The target is the HicA toxin of a Methanocella toxin-antitoxin system.

Target sequence: MTKQAPIEPQKLVKLLEKLGYVNKTTDGLHAIFQREGNVKSIMIQQTRDLTPALLKQVLIKVSDQTGVSINTLNDMLKEM

Starting antibody Fv, numbered sequentially along each chain: VH: QVQLVQSGAEVKKTGSSVKVSCKASGYTLTGQFVHWVRQAPGQALEWMGHFDLYNGNTKYNDKFKGRVTLTVDRSMSTAYMELSSLRSEDTAMYYCKTFYEKSEYWGQGTMVTVSS VL: DIVMTQSPDSLAVSLGERATINCKSSQSLSFDDDGKQALTWYQQKPGQPPKLLIYWASTRFSGVPDRFSGSGSGTDFTLTISSLQAEDVAVYYCQNLDLGGITFGQGTKVEIK

Predicted complex (target, then binder):
Amino acid sequence: MTKQAPIEPQKLVKLLEKLGYVNKTTDGLHAIFQREGNVKSIMIQQTRDLTPALLKQVLIKVSDQTGVSINTLNDMLKEM
Amino acid sequence: QVQLVQSGAEVKKTGSSVKVSCKASGYTLTGQFVHWVRQAPGQALEWMGHFDLYNGNTKYNDKFKGRVTLTVDRSMSTAYMELSSLRSEDTAMYYCKTFYEKSEYWGQGTMVTVSS
Amino acid sequence: DIVMTQSPDSLAVSLGERATINCKSSQSLSFDDDGKQALTWYQQKPGQPPKLLIYWASTRFSGVPDRFSGSGSGTDFTLTISSLQAEDVAVYYCQNLDLGGITFGQGTKVEIK
């Protein structure tokens, strides 16, 4: 059994919003987030909790797009 | 029981407007987005636009060229789609759709028939 | 604008046989570098609103029978019904989500042969 629990998509959405991402569009199942003035986006699925592996994949993209380290992103999620 | 209940069928003349309602039952409209999709008889599904329940913003399919207006009355838990300057090709079944608590809900559909 | 084209337009399949529906996009749907796509499949029966089957190209929605599966990436996607049942007679639609919003394919009608 993993030591890390899956997280609710809503928690990731709140992190993205704190980093200046806006939900540009969604069909309810998928959501596309983008920062103002940026061409790169984050796509997430909203129907299932994210496993630690899936969360890491998203956080790598967020880190690349924002310049915020993965450690800092994880600390922000823990505070939420 | 969570449901989206739409207003009844409409018969309209070309050049007029129609306003279709979509009332949430069993919950308050607090989902992420309400979408509107139409389907002409025997034809494909066509996305019209959405209303973002978090911030009140709308996004529209450019095909409709500003003829669509989407609104929400939060106190009545009711979404509205208004289509103006109706044409005969606007004859279609109109659906509202939302995603709530990890499930997708569609209204039963509202048939709008446009004749000259 | 992305165009979603389904093939065939209609398909007749014997009970218990495999039905295969293709959906092709005019542009690659690889939204990000890891090839993930917001591609969705719907089932619609006469007089009813569409019912969600598959999202994320290959993820079966809760309560959808195992005989439904989705596959594909880039521009080419497939919905497979491994053993057609009578209740599977319907029109099937693919749908894409991108920054421009939602786009549907034209539909594929599935009938029993």
């Amino acid at each position: 059994m993993t030591k890390q629990a899956p997280i609710e998509p809503q928690k990731l959405v709140k992190l993205l919003e704190k980093l200046g991402y806006v939900n540009k569009t969604t069909d309810g199942l998928h959501a596309i987030f983008q920062r103002e003035g940026n061409v790169k986006s984050i796509m997430i699925q909203q129907t299932r909790d994210l496993t630690p592996a899936l969360l890491k994949q998203v956080l790598i993209k967020v880190s690349d797009q924002t310049g915020v380290s993965i450690n800092t992103l994880n600390d922000m999620l823990k505070e939420m | 029981q969570v449901q989206l209940v739409q207003s009844g069928a409409e018969v309209k003349k070309t050049g007029s407007s129609v306003k279709v309602s979509c009332k949430a039952s069993g919950y308050t409209l607090t989902g992420q987005f309400v979408h509107w999709v139409r389907q002409a008889p025997g034809q494909a599904l066509e996305w019209m636009g959405h209303f973002d329940l978090y911030n009140g913003n709308t996004k529209y399919n450019d095909k409709f060229k500003g003829r669509v207006t989407l609104t929400v009355d939060r106190s009545m838990s009711t979404a509205y789609m208004e289509l103006s300057s109706l044409r005969s090709e606007d004859t279609a079944m109109y659906y509202c759709k939302t995603f709530y608590e990890k499930s997708e809900y569609w209204g039963q559909g509202t048939m709008v028939t446009v004749s000259s | 604008d992305i165009v979603m084209t389904q093939s065939p337009d209609s398909l007749a399949v014997s009970l218990g046989e495999r039905a295969t529906i293709n959906c092709k996009s005019s542009q690659s749907l690889s939204f990000d570098d890891d090839g993930k796509q917001a591609l969705t499949w719907y089932q619609q029966k006469p007089g009813q609103p569409p019912k969600l089957l598959i999202y994320w190209a290959s993820t079966r929605f809760s309560g959808v029978p195992d005989r439904f599966s989705g596959s594909g990436s880039g521009t080419d996607f497939t919905l497979t019904i491994s053993s057609l049942q009578a209740e599977d007679v319907a029109v099937y639609y693919c749908q894409n989500l991108d920054l421009g919003g939602i786009t549907f394919g034209q539909g594929t009608k599935v009938e029993i042969k």

All structures and binding changes here come from computational predictions rather than measurements.

Trial 1. What does VL I102F do in CDR-L3?

Prediction: Predicted binding is reduced. VL Ile102 rests against target Asp27, and the variant has no reliable pose, so crowding by the ring is only a possibility.

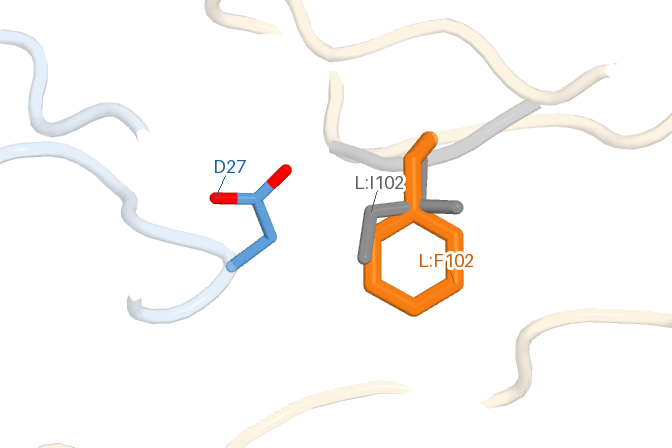
VL I102F beside target Asp27, with the old side chain gray, the new one orange and the target blue. The close-ups each come from a single predicted structure, whose polar contacts are dashed; only those that persist from model to model count as bonds in the text.

Trial 2. How does VL A38G fare in CDR-L1?

Prediction: Predicted binding is essentially unchanged, and the starting design stays. Glycine gives up alanine's contacts with target His30 and Met43, suggesting that the methyl group contributes little.

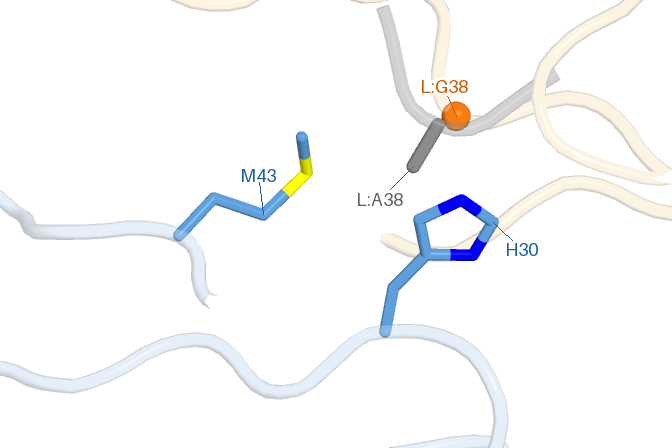
VL A38G with target His30 and Met43.

Trial 3. What follows from VH K102Q with VL I102K?

Prediction: Predicted affinity falls sharply. The substitutions remove VH Lys102, which pairs with target Asp49, and add charge where VL Ile102 meets target Asp27. With no dependable pose, the cause remains uncertain.

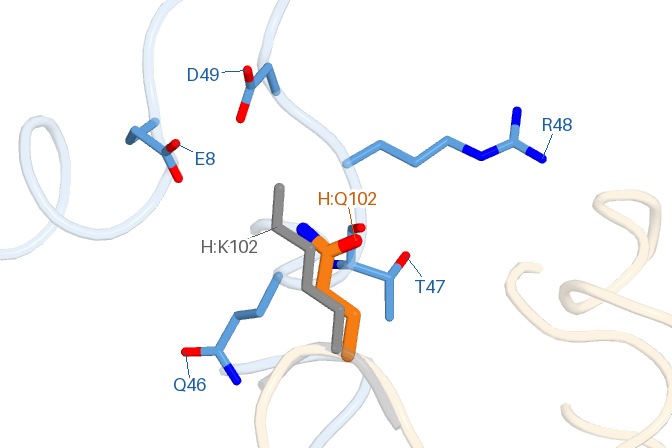
VH K102Q laid onto the earlier pose, near target Thr47 and Asp49.

Trial 4. How does VL T59W/L99D compare with the start?

Prediction: It comes out ahead in the prediction and becomes the best design so far. In CDR-L2, VL Thr59 only grazes target Arg48, whereas tryptophan lies against both Gln45 and Arg48. VL Asp99 trades leucine's packing on target Lys24 and Ile32 for glancing contacts. The broad indole may supply the gain, though this trial cannot separate the substitutions.

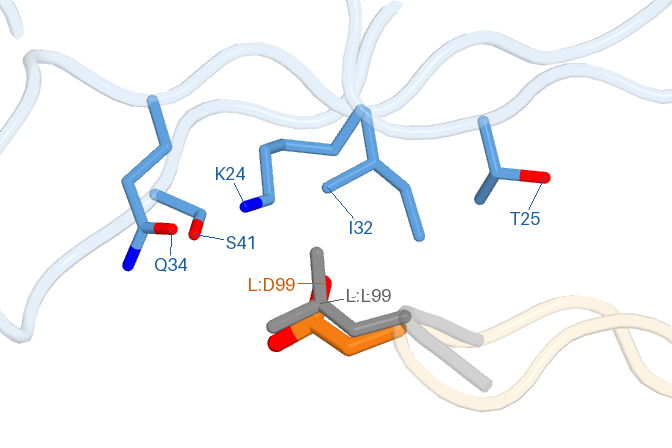
VL L99D near target Lys24, Thr25, Ile32 and Ser41.

Trial 5. What happens with VH F99Y and VL F31E?

Prediction: Predicted binding is greatly reduced. VH Tyr99 keeps phenylalanine's contacts with target Gly28, Leu29 and Thr47. VL Glu31, however, loses the ring's hold on target Ile32, Ser41, Ile42 and Met43, a largely nonpolar patch that probably suits a carboxylate poorly.

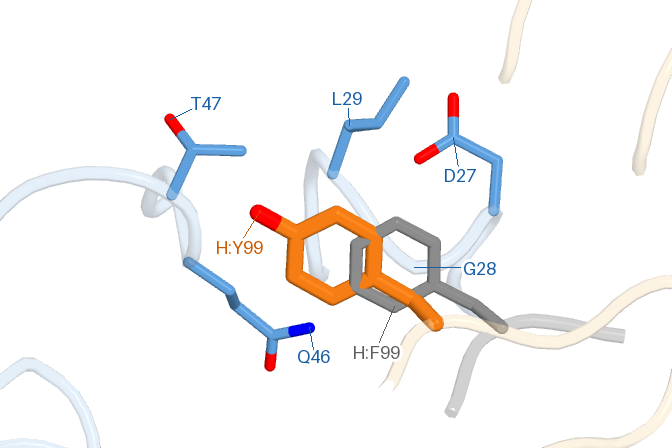
VH F99Y with target Gly28, Leu29 and Thr47.

Trial 6. What is the effect of VH Y54K in CDR-H2?

Prediction: Predicted affinity rises, and the substitution is kept. Tyrosine has no lasting partner here, while the flexible, positive lysine forms a salt bridge with target Glu17, the likely source of the gain.

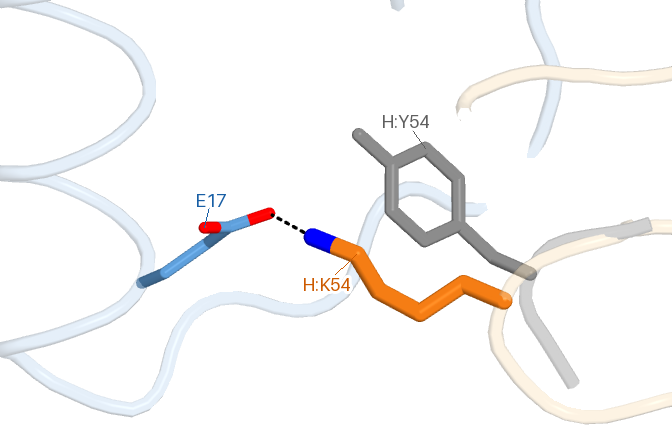
VH Y54K with target Glu17.

Trial 7. How does VL A38S/D99G fare?

Prediction: It comes out behind in the prediction. VL Ser38 still meets target His30 and Met43, and VL Gly99, like aspartate, only brushes the target. These local changes explain little, although contacts vanish elsewhere, including that of VL Leu97 with target Asp27.

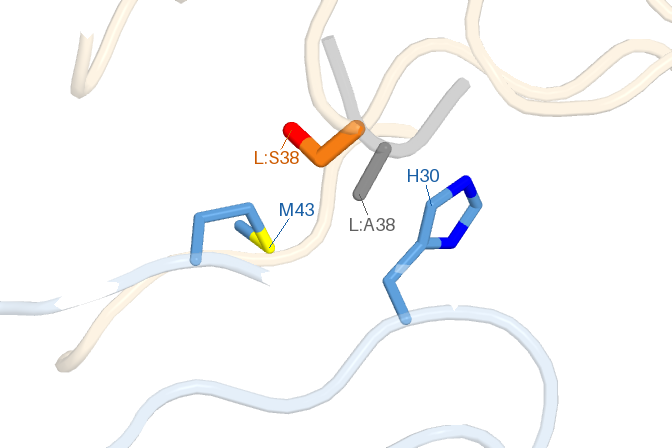
VL A38S with target His30 and Met43.

Trial 8. What does VL W59I/L97Y do?

Prediction: The pair is predicted to impair binding severely. Beforehand, VL Trp59 covers target Gln45 and Arg48, and VL Leu97 nestles against target Thr25, Thr26, Asp27 and His30. Tyrosine may be too bulky there, but the variant cannot be placed reliably.

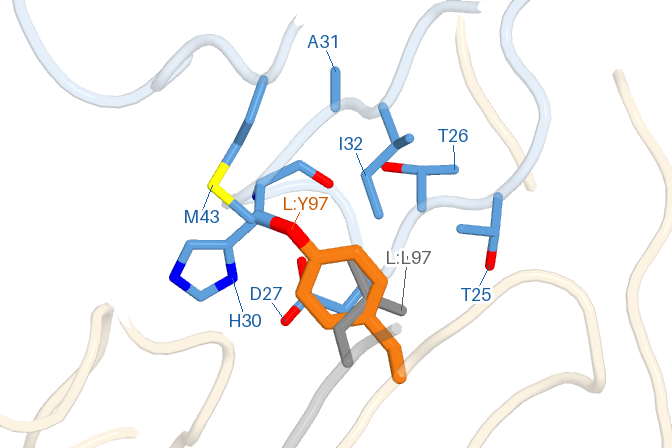
VL L97Y near target Thr25, Thr26, Asp27 and His30.

Trial 9. What if VL W59T restores the original threonine?

Prediction: Predicted affinity falls. Threonine cannot maintain tryptophan's contacts with target Gln45 and Arg48. This lone substitution supports VL Trp59 as a contributor in trial 4, plausibly because its flat ring covers those long side chains.

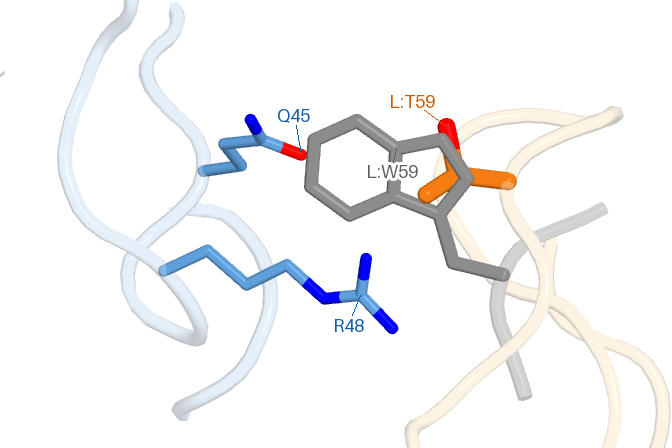
VL W59T with target Gln45 and Arg48.

Trial 10. How do VH K54Y and VL F31V perform together?

Prediction: Predicted binding is reduced. The salt bridge to target Glu17 disappears, and VL Val31 reaches only target Met43, whereas phenylalanine also reaches Ile32, Ser41 and Ile42. Either loss could be responsible.

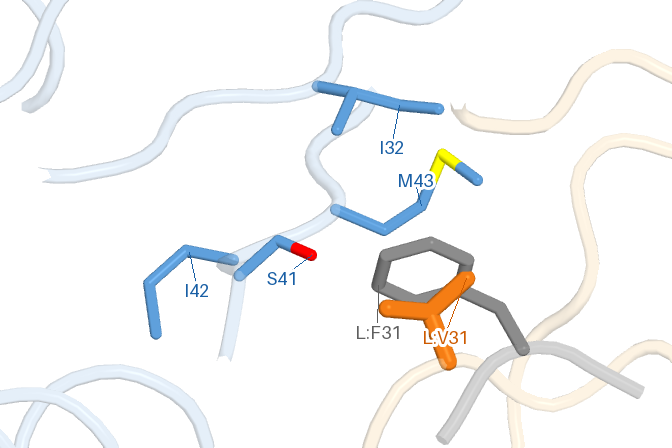
VL F31V with target Ile32, Ser41, Ile42 and Met43.

Trial 11. What comes of VL A38G/W59I?

Prediction: It lands far behind in the prediction. VL Gly38 and Ile59 merely skim target His30 and Gln45, respectively, losing Met43 and Arg48, and VH contacts shift too. Since the glycine alone is tolerated in trial 2, suspicion falls on replacing tryptophan or on the combination.

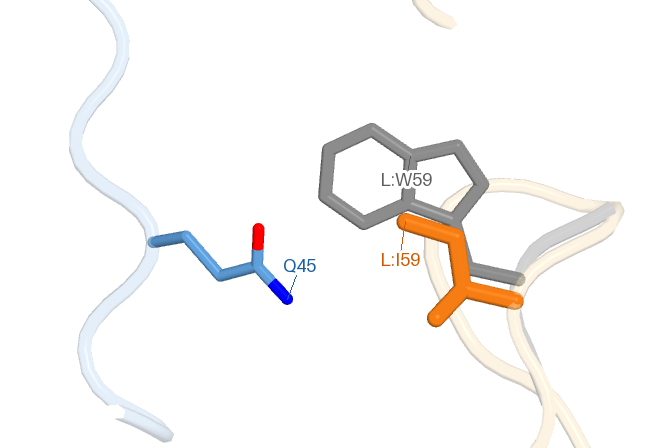
VL W59I near target Gln45, with the old binder laid onto the new pose.

Trial 12. What about VH F33Y with VL W59T?

Prediction: Predicted affinity falls. VH Tyr33 hydrogen-bonds to target Asn23 and keeps Thr26, but loses phenylalanine's packing on Lys24 and Thr25. VL Thr59 again lets go of target Gln45 and Arg48. That reversion is unfavorable alone, so tyrosine's own effect is unclear.

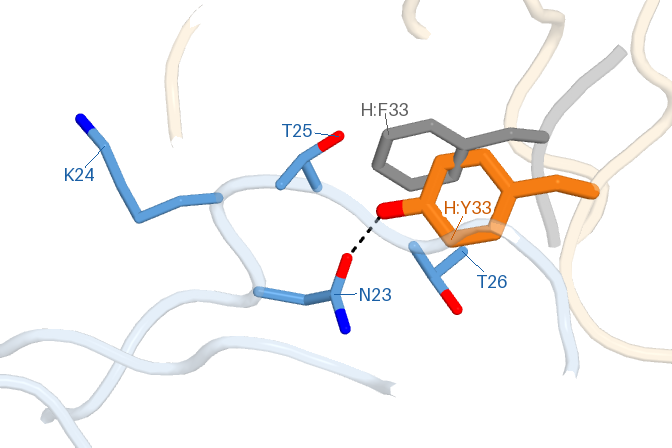
VH F33Y with target Asn23, Lys24, Thr25 and Thr26.

Trial 13. How does VL L97V fare in CDR-L3?

Prediction: It is predicted to impair binding. Valine retains target Thr25 and His30 but loses Thr26 and Asp27, suggesting that leucine's extra reach matters along this strand and loop.

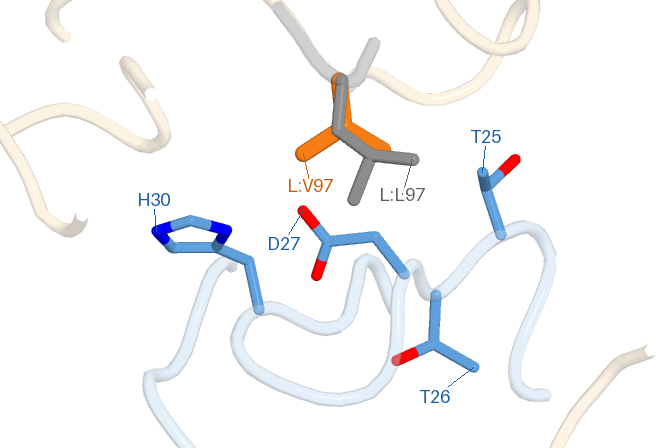
VL L97V with target Thr25, Thr26, Asp27 and His30.

Trial 14. What happens with VH F33H and VL F31Y?

Prediction: Predicted binding is improved, and both substitutions join the best design so far. VH His33 retains only Thr26 of the target stretch from Asn23 to Thr26. VL Tyr31 keeps a ring against target Ile32, Ser41 and Met43 but loses Ile42. Elsewhere, VH Phe99 gains target Gln46 and VL Ile102 gains target Asp27. The contacts do not clearly explain the gain or single out either substitution.

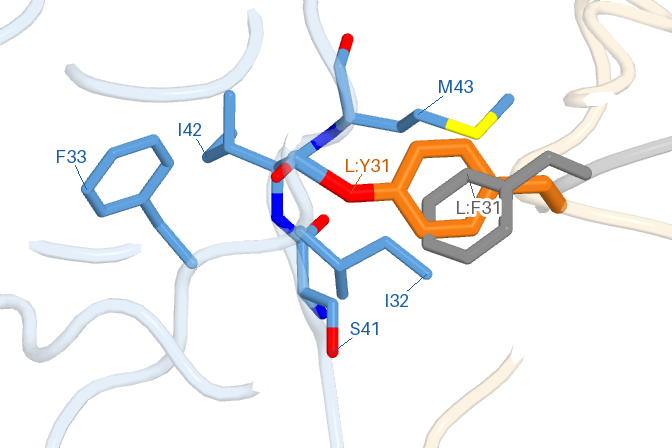
VL F31Y with target Ile32, Ser41, Ile42 and Met43.

Trial 15. What does the framework substitution VL Y55H do?

Prediction: Predicted binding is about the same, and tyrosine stays. Both rings contact target Leu29 and Thr47. Histidine swaps a hydrogen bond to target Arg48 for bonds to His30 and Thr47, while VL Trp56 loses some packing, apparently an even trade.

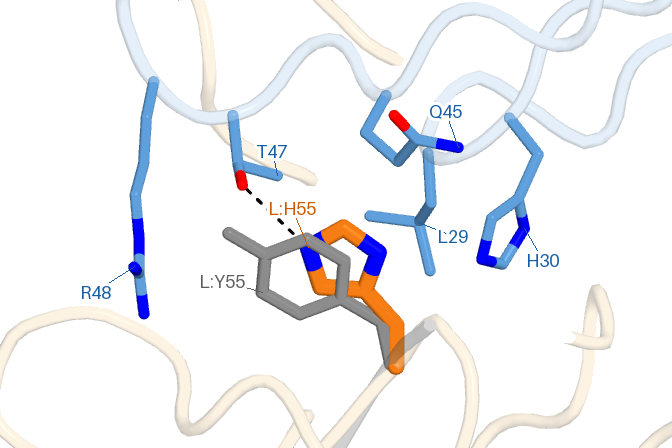
VL Y55H with target Leu29, His30, Thr47 and Arg48.

Trial 16. What follows from VH Q32N with VL L97A?

Prediction: Predicted affinity falls steeply. The shorter VH Asn32 loses glutamine's hydrogen bonds to target Thr26 and Gln46, and VL Ala97 keeps only target Asp27 among leucine's partners. Both side chains may simply lack reach.

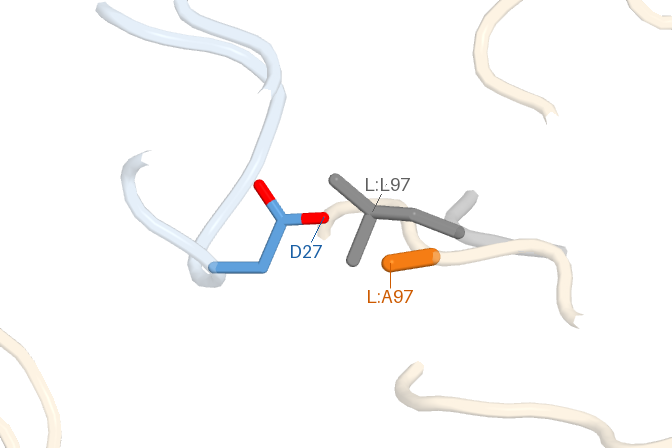
VL L97A near target Asp27, with the old binder laid onto the new pose.

Trial 17. How does VL Y31S compare with the best design so far?

Prediction: It comes out behind in the prediction. Serine leaves target Ile32, Ser41 and Met43 and only grazes Lys61, consistent with this patch preferring a large ring. The salt bridge from VH Lys102 to target Asp49 also disappears.

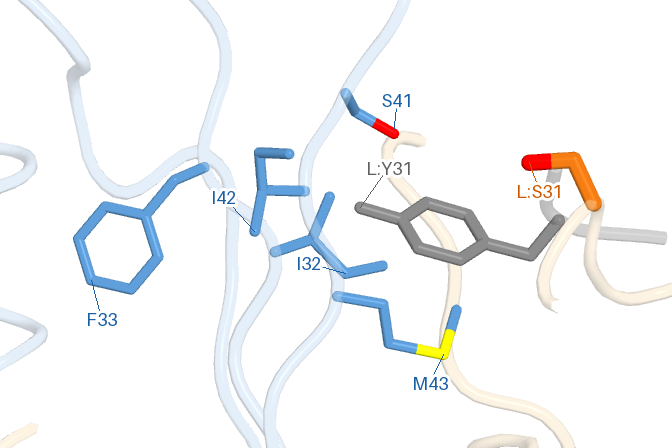
VL Y31S with target Ile32, Ser41 and Met43.

Trial 18. What is the effect of VH H35Y with VL T40Y?

Prediction: Predicted binding is greatly reduced. VH His35 hydrogen-bonds to the backbone of target Thr26 and touches Asp27, while VL Thr40 sits at the edge of target Asp27, Leu29 and His30. The tyrosines may crowd this loop, but no trustworthy pose confirms it.

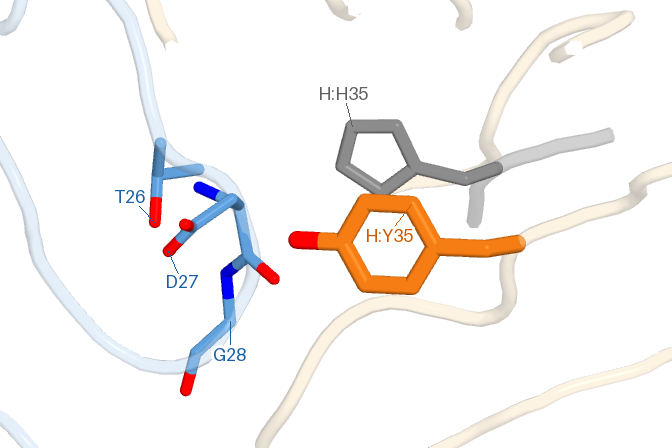
VH H35Y near target Thr26, Asp27 and Gly28.

The best design overall comes from trial 14. It carries VH F33H/Y54K and VL F31Y/T59W/L99D, has a confidently modelled interface, and is predicted to bind far better than the start.

Final sequence: VH: QVQLVQSGAEVKKTGSSVKVSCKASGYTLTGQHVHWVRQAPGQALEWMGHFDLKNGNTKYNDKFKGRVTLTVDRSMSTAYMELSSLRSEDTAMYYCKTFYEKSEYWGQGTMVTVSS VL: DIVMTQSPDSLAVSLGERATINCKSSQSLSYDDDGKQALTWYQQKPGQPPKLLIYWASWRFSGVPDRFSGSGSGTDFTLTISSLQAEDVAVYYCQNLDDGGITFGQGTKVEIK

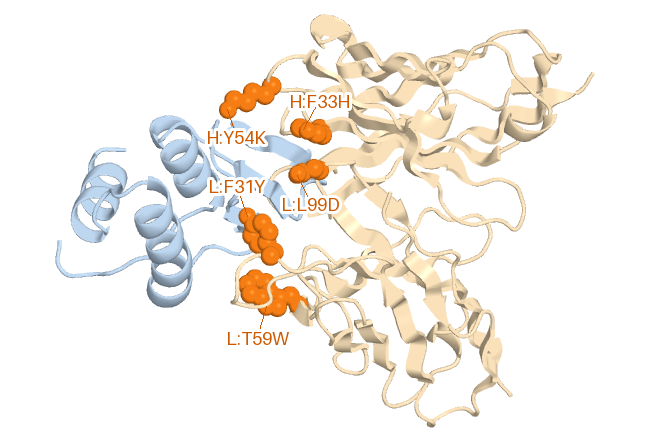
The final complex, with the target pale blue, the binder pale orange and side chains that differ from the start as orange spheres.

Against this target, the predictions favor tryptophan at VL 59 over target Gln45 and Arg48, and tyrosine or phenylalanine at VL 31 over target Ile32, Ser41 and Met43. They also favor leucine at VL 97 beside target Thr25 to Asp27 and His30, and lysine at VH 54 opposite target Glu17.

Other modelled contacts are not tested individually. VL Trp56 covers target His30 and Met43 to Gln45, VH Phe99 meets target Gly28 and Leu29, and VH Gln32 and His35 hydrogen-bond to target Thr26. Salt bridges join VH Lys102 to target Asp49, and VL Asp32 and Asp34 to target Lys61.

The predictions tolerate VL A38G or VL Y55H alone, but disfavor smaller side chains at VL 31, 59 and 97. They also argue against added bulk around target Asp27, directly at VL 102 and, from paired substitutions only, at VH 35, VL 40 and VL 97.